# Designing a minibinder for an Enterococcus DUF1617 family protein

The target is a DUF1617 family protein from Enterococcus.

Target sequence: MKITLKNYELSAALLFIQEMALKAADSRHRSKFKSSLIEAVKGLQESELELYELYGEKDSEGQLIINEEKTGYEIKAENRHQFYQEMNVLLDEEVVIKSGLYAKNFEKFGQVLANYDGVISGKEADIYDRLMDEFEKQEEKQDVKD

Starting binder sequence: MKSLIEILLDLSVEYAKSGSAEETIEAFKEKLDEHKEDPDYKFGILFFNRFKESGLFDIVERRRKRQ

A model of the two together, with the target as the first chain:
């Protein structure tokens, strides 16, 4: 089972599923999906770090310089336009969240999402809808196998 | 034992419940300072930036101001 998101959707997806209050059995299905989602976040972070290494300020030891707010790394002034242009391209790229051996857990988590009765905000609704669309695509493929 | 990413995720959930953006930002900075020696520290810095830019901080902040 494969769930496709954009890189800029990963943080919202991770926060949303973590905030869901779930029965213990349903939470185990979330945990398997969450593990794969965290791996995708780490992949994004590796790609982000590559952009920072290319365009960022470095100290005398060649290490990236953390900004004062600790919200990222300092970007050389002459590189800021190119950095954000390439970062925006990266964030708009798709990433595939693969179930591997946990296909049943992903399937069950799709059912957990479909039956979720918690109250959600407008921004939470955006990421909920994206996740539901992706899980529903996988259900359609399984139903069509006949 | 929780990884740094999981610790920062837990702080993000706490922010959503508490509704204090300023307190949560300071808690992130403090937690990151506690983990300067962690191999994942560079990723922790990036997690905070990605979470800040996700828009979920902005949603919680707007809810508080509208109340």
């Amino acid at each position: 089972m494969k769930i496709t998101l954009k890189n800029y959707e990963l943080s919202a997806a991770l926060l949303f599923i973590q905030e869901m209050a779930l029965k213990a059995a349903d939470s185990r299905h979330r945990s398997k999906f969450k593990s794969s989602l965290i791996e995708a976040v780490k992949g994004l972070q590796e790609s982000e770090l590559e952009l920072y290494e290319l365009y960022g300020e470095k100290d005398s030891e060649g290490q990236l310089i953390i900004n004062e707010e600790k919200t990222g790394y300092e970007i050389k002034a002459e590189n800021r336009h190119q950095f954000y242009q390439e970062m925006n391209v990266l964030l708009d790229e798709e990433v595939v969240i693969k179930s591997g051996l946990y296909a049943k857990n992903f399937e069950k988590f799709g059912q957990v999402l479909a039956n979720y009765d918690g109250v959600i905000s407008g921004k939470e609704a955006d990421i909920y809808d994206r996740l539901m669309d992706e899980f529903e695509k996988q259900e359609e493929k399984q139903d069509v196998k006949d | 034992m929780k990884s740094l990413i999981e610790i920062l995720l837990d702080l993000s959930v706490e922010y959503a419940k508490s509704g204090s953006a300023e307190e949560t930002i300071e808690a992130f900075k403090e937690k990151l300072d506690e983990h300067k020696e962690d191999p994942d520290y560079k990723f922790g810095i990036l997690f905070f930036n990605r979470f800040k830019e996700s828009g979920l901080f902005d949603i919680v902040e707007r809810r508080r101001k509208r109340q």

Every structure and binding outcome here comes from computational prediction, not measurement.

## 1. Binder positions 41, 48 and 50

Problem: The baseline, our best design so far, is the starting binder. A mutant changes Y to I at position 41, F to H at position 48 and R to T at position 50, all in helix 3. Would adopting it improve predicted binding?

Solution: No, it is a setback. In the baseline, Y41 rests on target I66, F48 rests on target K70, and R50 forms a salt bridge with target E48 while touching L91. The mutant cannot be placed reliably on the target, so its contacts are unknown, and no single change can be blamed.

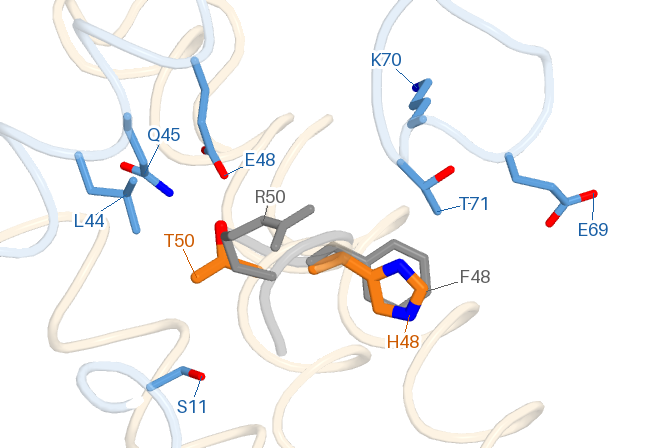
R to T at position 50 and F to H at position 48 near target Q45, E48, K70 and T71, with old side chains gray, new ones orange and target residues blue. Each close-up shows one of several predicted models, with close polar atoms joined by dashes; the description keeps to bonds found in a majority of the models.

## 2. Binder position 45

Problem: Judge I to Q at position 45, in helix 3: does predicted binding drop?

Solution: Yes, it drops. I45 nestles against target loop residues I66, K70, G72 and Y73, whereas the mutant has no dependable bound structure. A polar amide is probably a poor substitute for a branched hydrocarbon here.

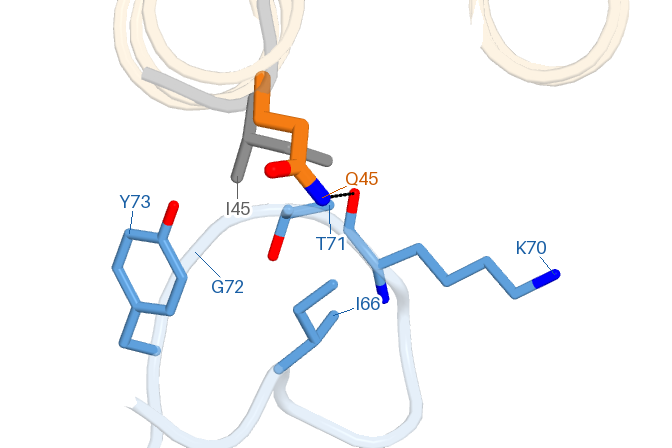
I to Q at position 45, with target I66, K70, G72 and Y73.

## 3. Binder position 49

Problem: Relative to the baseline, does N to K at position 49, in helix 3, give a tighter or looser binder?

Solution: Neither; predicted affinity matches the baseline. Both side chains lie against target T71, which binder K52 now also touches. The added charge finds no partner, and the starting design stays.

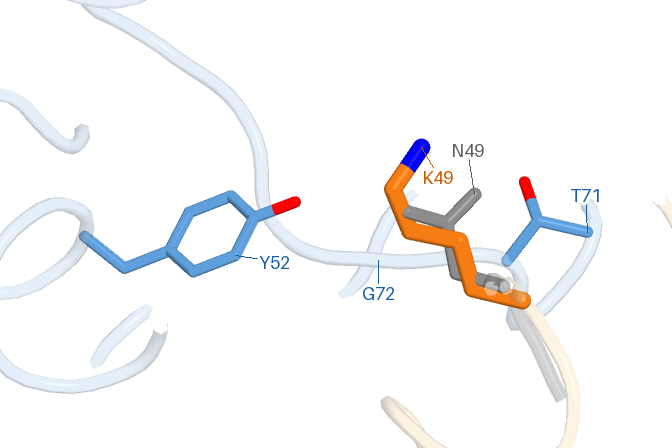
N to K at position 49, with target Y52, T71 and G72.

## 4. Binder position 54

Problem: With S to L at position 54, in helix 3, is the binder a weaker or stronger partner?

Solution: Far stronger, the prediction suggests. Serine only grazes target S11 and A12, while L54 hydrogen bonds through the backbone with target K123. Elsewhere, binder E6 meets target I38, and binder K29 and N49 gain hydrogen bonds to the target's E69 backbone and Y52, respectively. Leucine's side chain cannot hydrogen bond, so its bulk or helical preference may help seat the whole binder. This mutant becomes the baseline.

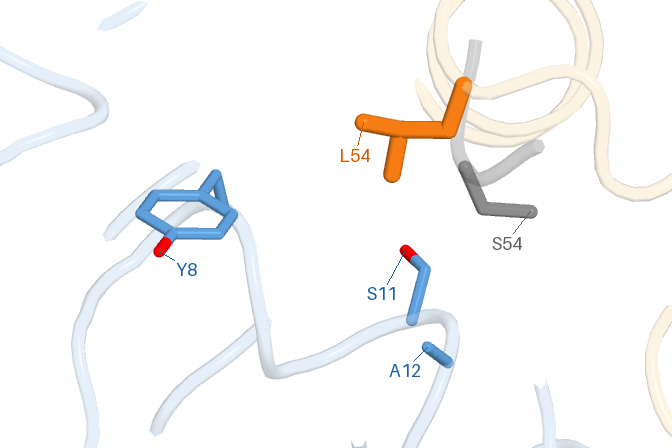
S to L at position 54, with target Y8, S11 and A12.

## 5. Binder positions 5, 13 and 46

Problem: A mutant combines I to T at position 5 and V to T at position 13, in helix 1, with L to I at position 46, in helix 3. Would it improve our modelled hit?

Solution: Yes, an improvement, and all three changes carry forward. I5 only brushes the target, but T5 hydrogen bonds to target Q45. T13 keeps valine's contacts with target Q18 and E19. I46 adds target E48 to leucine's neighbours, Q45, L49, Y52 and Y73.

Binder N49 also bonds to the backbone of target T71, and binder V60 reaches target L15, while binder F43 loses its backbone bond with target Q45. This mutant alone cannot tell us which change matters.

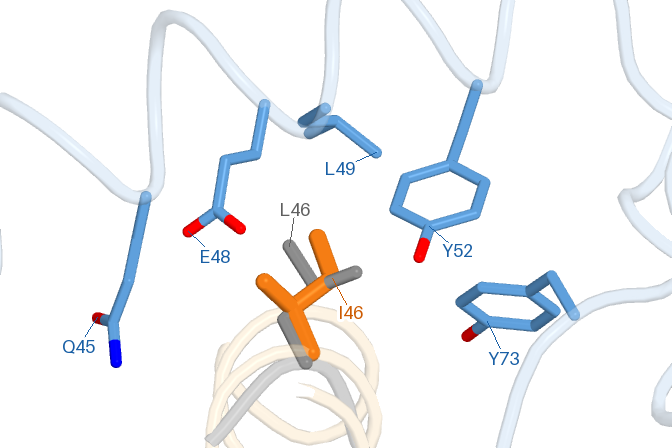
L to I at position 46, with target Q45, E48, L49, Y52 and Y73.

## 6. Binder position 6

Problem: Consider E to Q at position 6, in helix 1. Does computed binding fall?

Solution: No, it holds steady. These similarly shaped residues both rest on target I38, so the charge seems unimportant. Binder L9 picks up target L15 without evident benefit, and E6 stays.

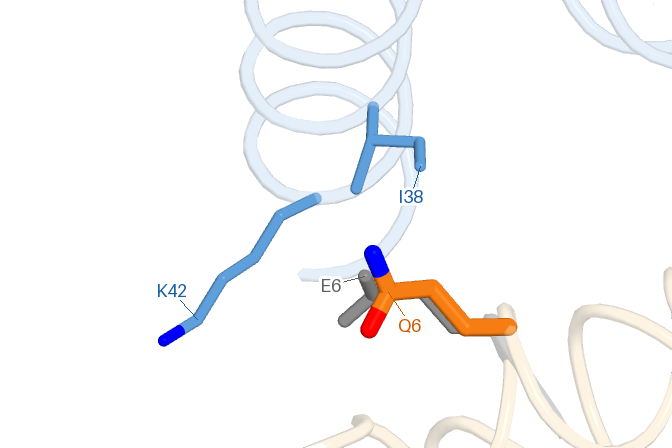
E to Q at position 6, with target I38 and K42.

## 7. Binder position 59

Problem: Does I to V at position 59, in helix 4, bind more tightly or loosely than the baseline?

Solution: More tightly, as modelled. Valine keeps isoleucine's contacts with target K123 and E124 and adds L15. Binder L9 also reaches target L15, while binder R63 loses its packing against target E124. The shorter side chain may let the helix settle more comfortably. V59 joins the baseline.

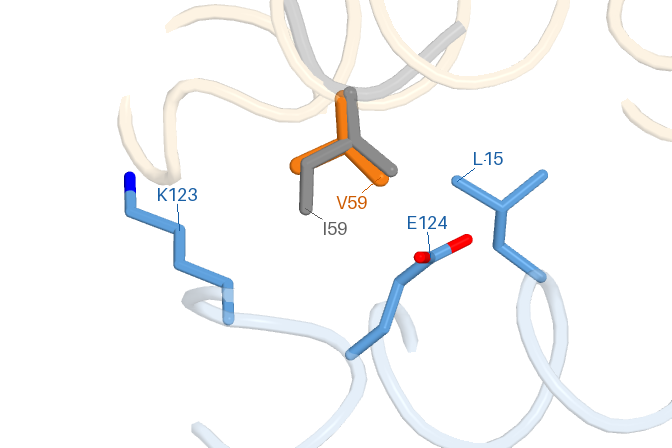
I to V at position 59, with target L15, K123 and E124.

## 8. Binder position 43

Problem: Does F to K at position 43, in helix 3, make a weaker or stronger partner?

Solution: Weaker, according to the prediction. The ring lies across target Q45, E46 and L49. Lysine keeps Q45 and forms a salt bridge with E46 but leaves L49. Binder K52 gains a salt bridge to target E69, and binder N49 loses its bond to the backbone of target T71. New charge pairs evidently do not guarantee a gain, and F43 stays.

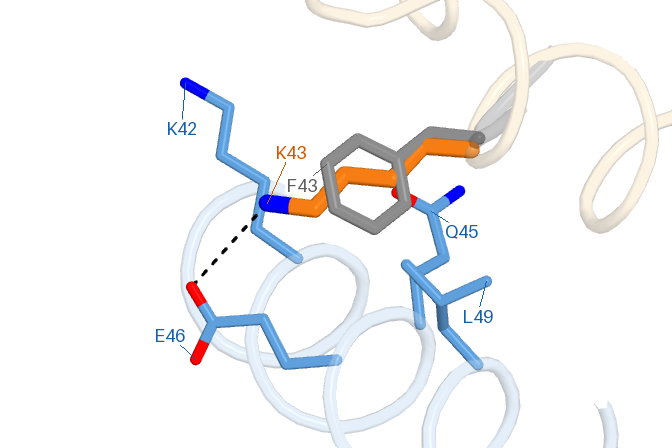
F to K at position 43, with target Q45, E46 and L49.

## 9. Binder position 60

Problem: Would swapping the baseline for a mutant with V to L at position 60, in helix 4, improve expected binding?

Solution: No, it is a lateral move. Leucine keeps target L15 and extends to E19, and binder R63 hydrogen bonds to target Y116, but binder V59 loses target L15. These shifts may offset each other. V60 stays.

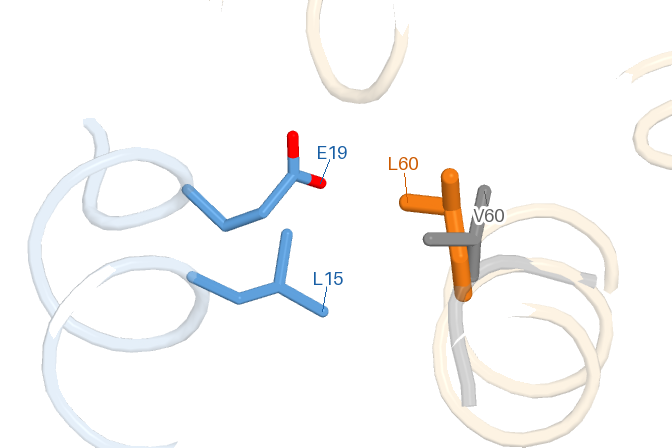
V to L at position 60, with target L15 and E19.

## 10. Binder position 49

Problem: Judge N to S at position 49: does modelled binding drop?

Solution: No, it holds. Serine preserves the hydrogen bond to the backbone of target T71 but gives up asparagine's bond to target Y52 and contact with G72. Binder V59 also leaves target L15. Since lysine was tolerated too, this position seems accommodating. N49 stays.

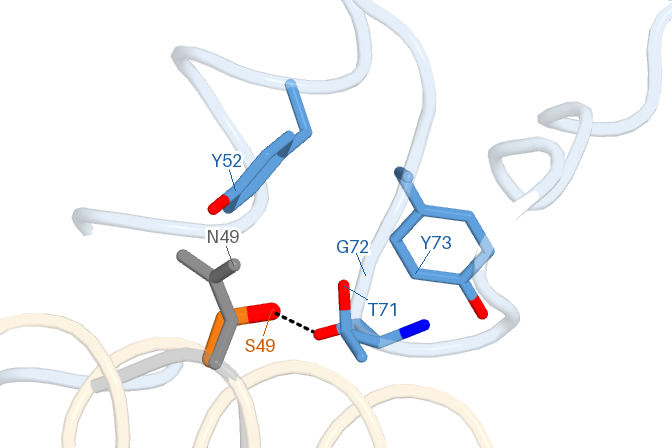
N to S at position 49, with target Y52, T71 and G72.

## 11. Binder position 54

Problem: Relative to the baseline, does L to A at position 54 give a tighter or looser binder?

Solution: Far looser, by prediction. Alanine settles against target S11 and A12, and the backbone bond with target K123 disappears. Binder F51 gains target S11 and L14, and binder D33 pairs with target K70, but binder L9, T13 and K29 lose their links to target L15, E19 and E69, respectively.

Alanine favors helices too, so leucine's advantage over both small residues probably lies in its bulk. L54 stays.

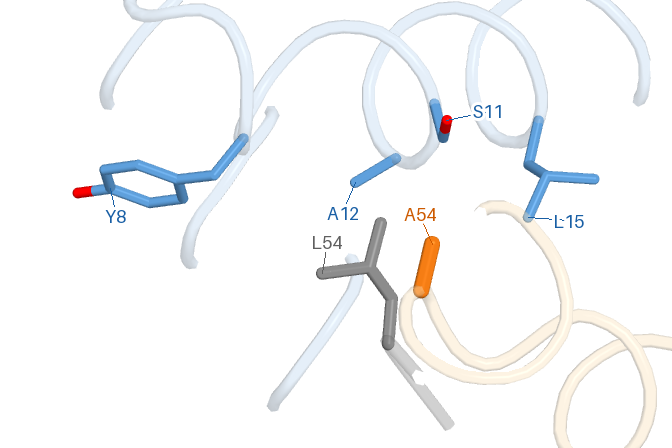
L to A at position 54, with target Y8, S11, A12 and L15.

## 12. Binder position 43

Problem: With F to S at position 43, is the binder a weaker or stronger partner?

Solution: Apparently neither, in the model. Serine gives up target E46 and L49 and scarcely reaches Q45. The ring therefore seems dispensable, and its loss alone cannot explain lysine's setback. The baseline is unchanged.

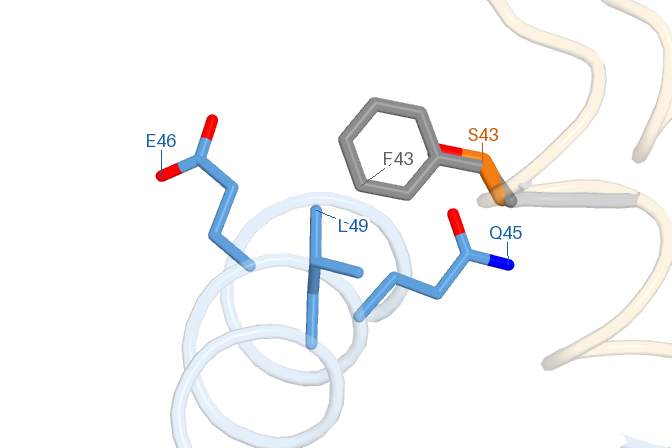
F to S at position 43, with target Q45, E46 and L49.

## 13. Binder positions 24, 39 and 43

Problem: Take T to I at position 24 in helix 2, P to K at position 39 in a loop, and F to K at position 43. Would this mutant improve our predicted hit?

Solution: No, it is a sideways step. Positions 24 and 39 make no lasting target contact before or after. K43 touches target Q45 and again pairs with E46, while binder I45 loses target I66 and binder V59 loses target L15. The contacts do not explain why lysine is tolerated in this company. None of these changes is kept.

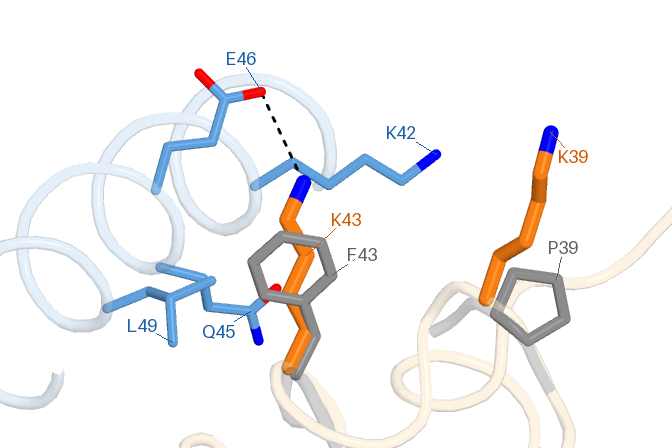
F to K at position 43 and P to K at position 39, with target Q45, E46 and L49.

## 14. Binder position 15

Problem: Consider Y to A at position 15, in a loop. Does expected binding decline?

Solution: No, it stays level. Neither residue consistently touches the target, which probably explains why losing a large ring costs so little. Y15 stays.

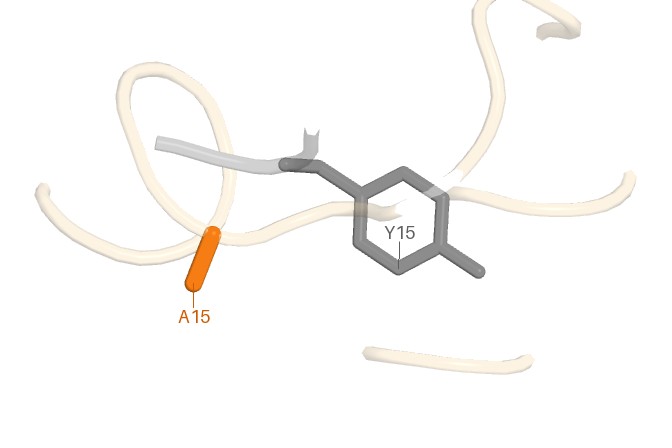
Y to A at position 15, with no target residue close enough to draw.

## 15. Binder position 12

Problem: Does S to A at position 12, in helix 1, tighten or loosen binding?

Solution: Neither; computed affinity is about the same. Serine skims target L15 and E19, and alanine skims only E19. The hydroxyl seems to contribute little, and the baseline stands.

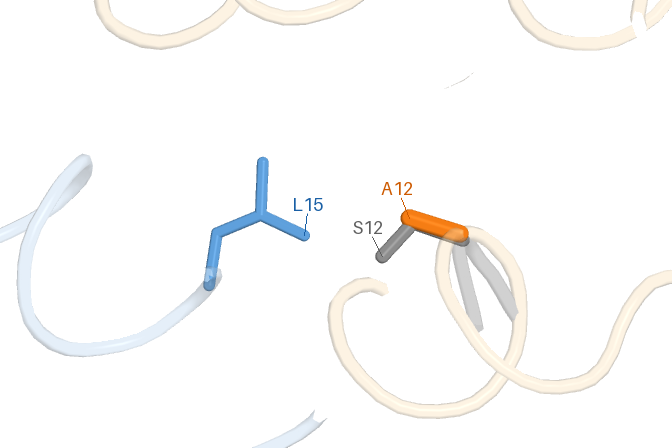
S to A at position 12, with target L15.

## 16. Binder position 48

Problem: Does F to T at position 48, in helix 3, make a weaker or stronger partner?

Solution: Neither, the prediction suggests. Both residues rest on target T71. Binder N49 now bonds to that residue backbone to backbone, replacing its earlier bond, and binder K52 pairs with target E69. An aromatic ring appears optional here, though F48 stays.

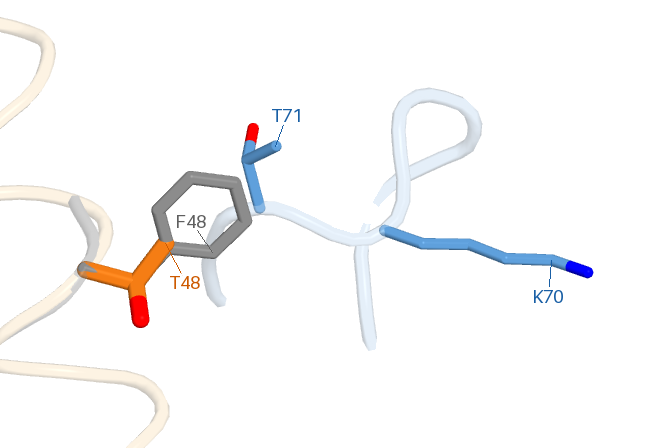
F to T at position 48, with target K70 and T71.

## 17. Binder position 53

Problem: Would adopting E to G at position 53, in helix 3, improve modelled binding?

Solution: No, it is a lateral change. Neither residue holds a steady target contact. Glycine often destabilizes helices, but no binding penalty shows here. E53 stays.

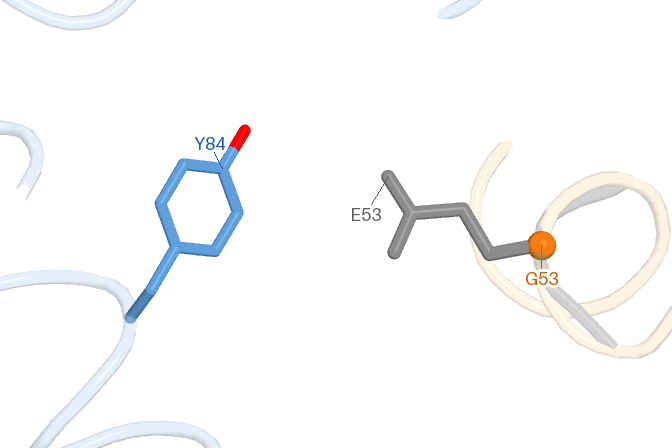
E to G at position 53, with target Y84.

## 18. Binder position 13

Problem: Judge T to V at position 13, which restores the starting residue: does predicted binding drop?

Solution: No, it holds steady. These similarly shaped side chains both lie against target Q18 and E19. The fifth mutant's gain therefore probably comes from position 5, position 46 or both. T13 stays.

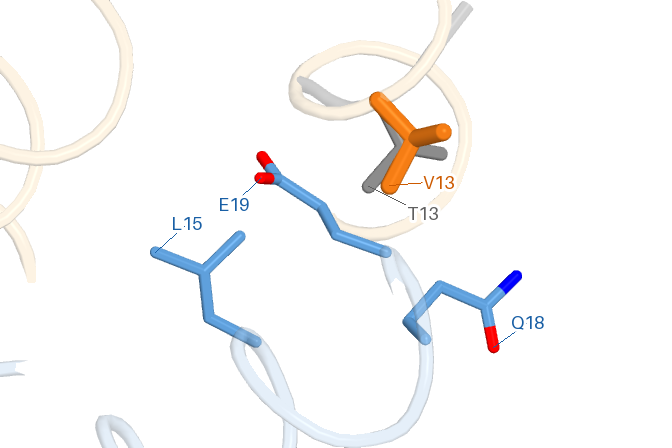
T to V at position 13, with target L15, Q18 and E19.

## 19. Binder position 9

Problem: Relative to the baseline, does L to Y at position 9, in helix 1, give a tighter or looser binder?

Solution: Far looser, as computed. Tyrosine keeps leucine's contacts with target L14, L15 and Q18, reaches K34 and hydrogen bonds to the L14 backbone. Binder E6 and D10 gain salt bridges to target K42 and K34, respectively, and binder T5 packs against target Q45.

However, binder D10 loses its hydrogen bond to target Q18, binder T13 leaves target E19, and binder V59 leaves target E124. The larger ring may push the binder out of its preferred seat. L9 stays.

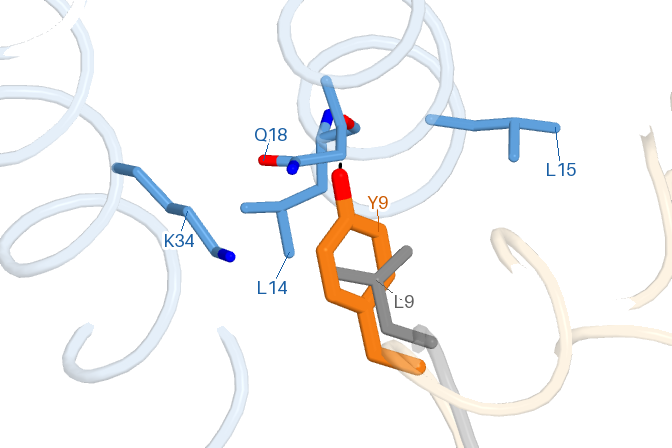
L to Y at position 9, with target L14, L15, Q18 and K34.

## What this target wants from a binder

The best design is the seventh mutant, which carries T5, T13, I46, L54 and V59. It is predicted to bind far better than the start, with a confidently modelled interface.

Final binder sequence: MKSLTEILLDLSTEYAKSGSAEETIEAFKEKLDEHKEDPDYKFGIIFFNRFKELGLFDVVERRRKRQ

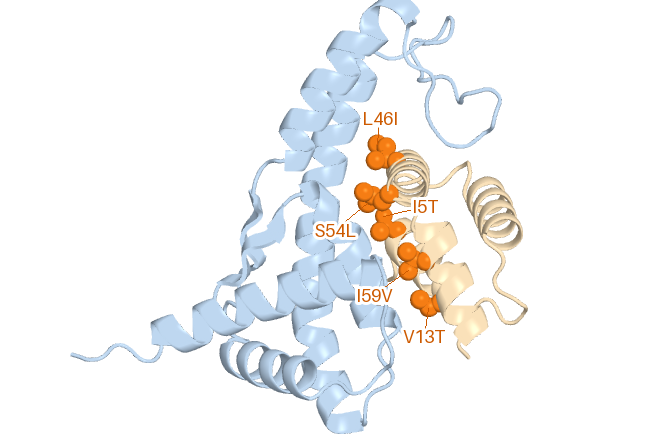
The final complex, with the target pale blue, the binder pale orange and side chains that differ from the start as orange spheres.

The predictions favor well-sized hydrophobic side chains at a few binder positions: leucine at 54, leucine at 9 against target L14, L15 and Q18, valine at 59 beside target L15, K123 and E124, and isoleucine at 45 against target I66, G72 and Y73. They also favor T5, which bonds to target Q45, and I46, which sits against target L49, Y52 and Y73, though neither is tested alone.

Salt bridges from binder R50 to target E48, R63 to target E19 and E124, and R66 to target E124 accompany this packing, with their individual worth unknown. Binder positions 6, 12, 13, 15, 48, 49, 53 and 60 tolerate the single changes tried, and position 43 accepts serine.

The predictions argue against serine or alanine at binder position 54, tyrosine at 9, glutamine at 45, lysine at 43 on its own, and the combination of I41, H48 and T50. Across these mutants, side-chain fit appears to matter more than added salt bridges.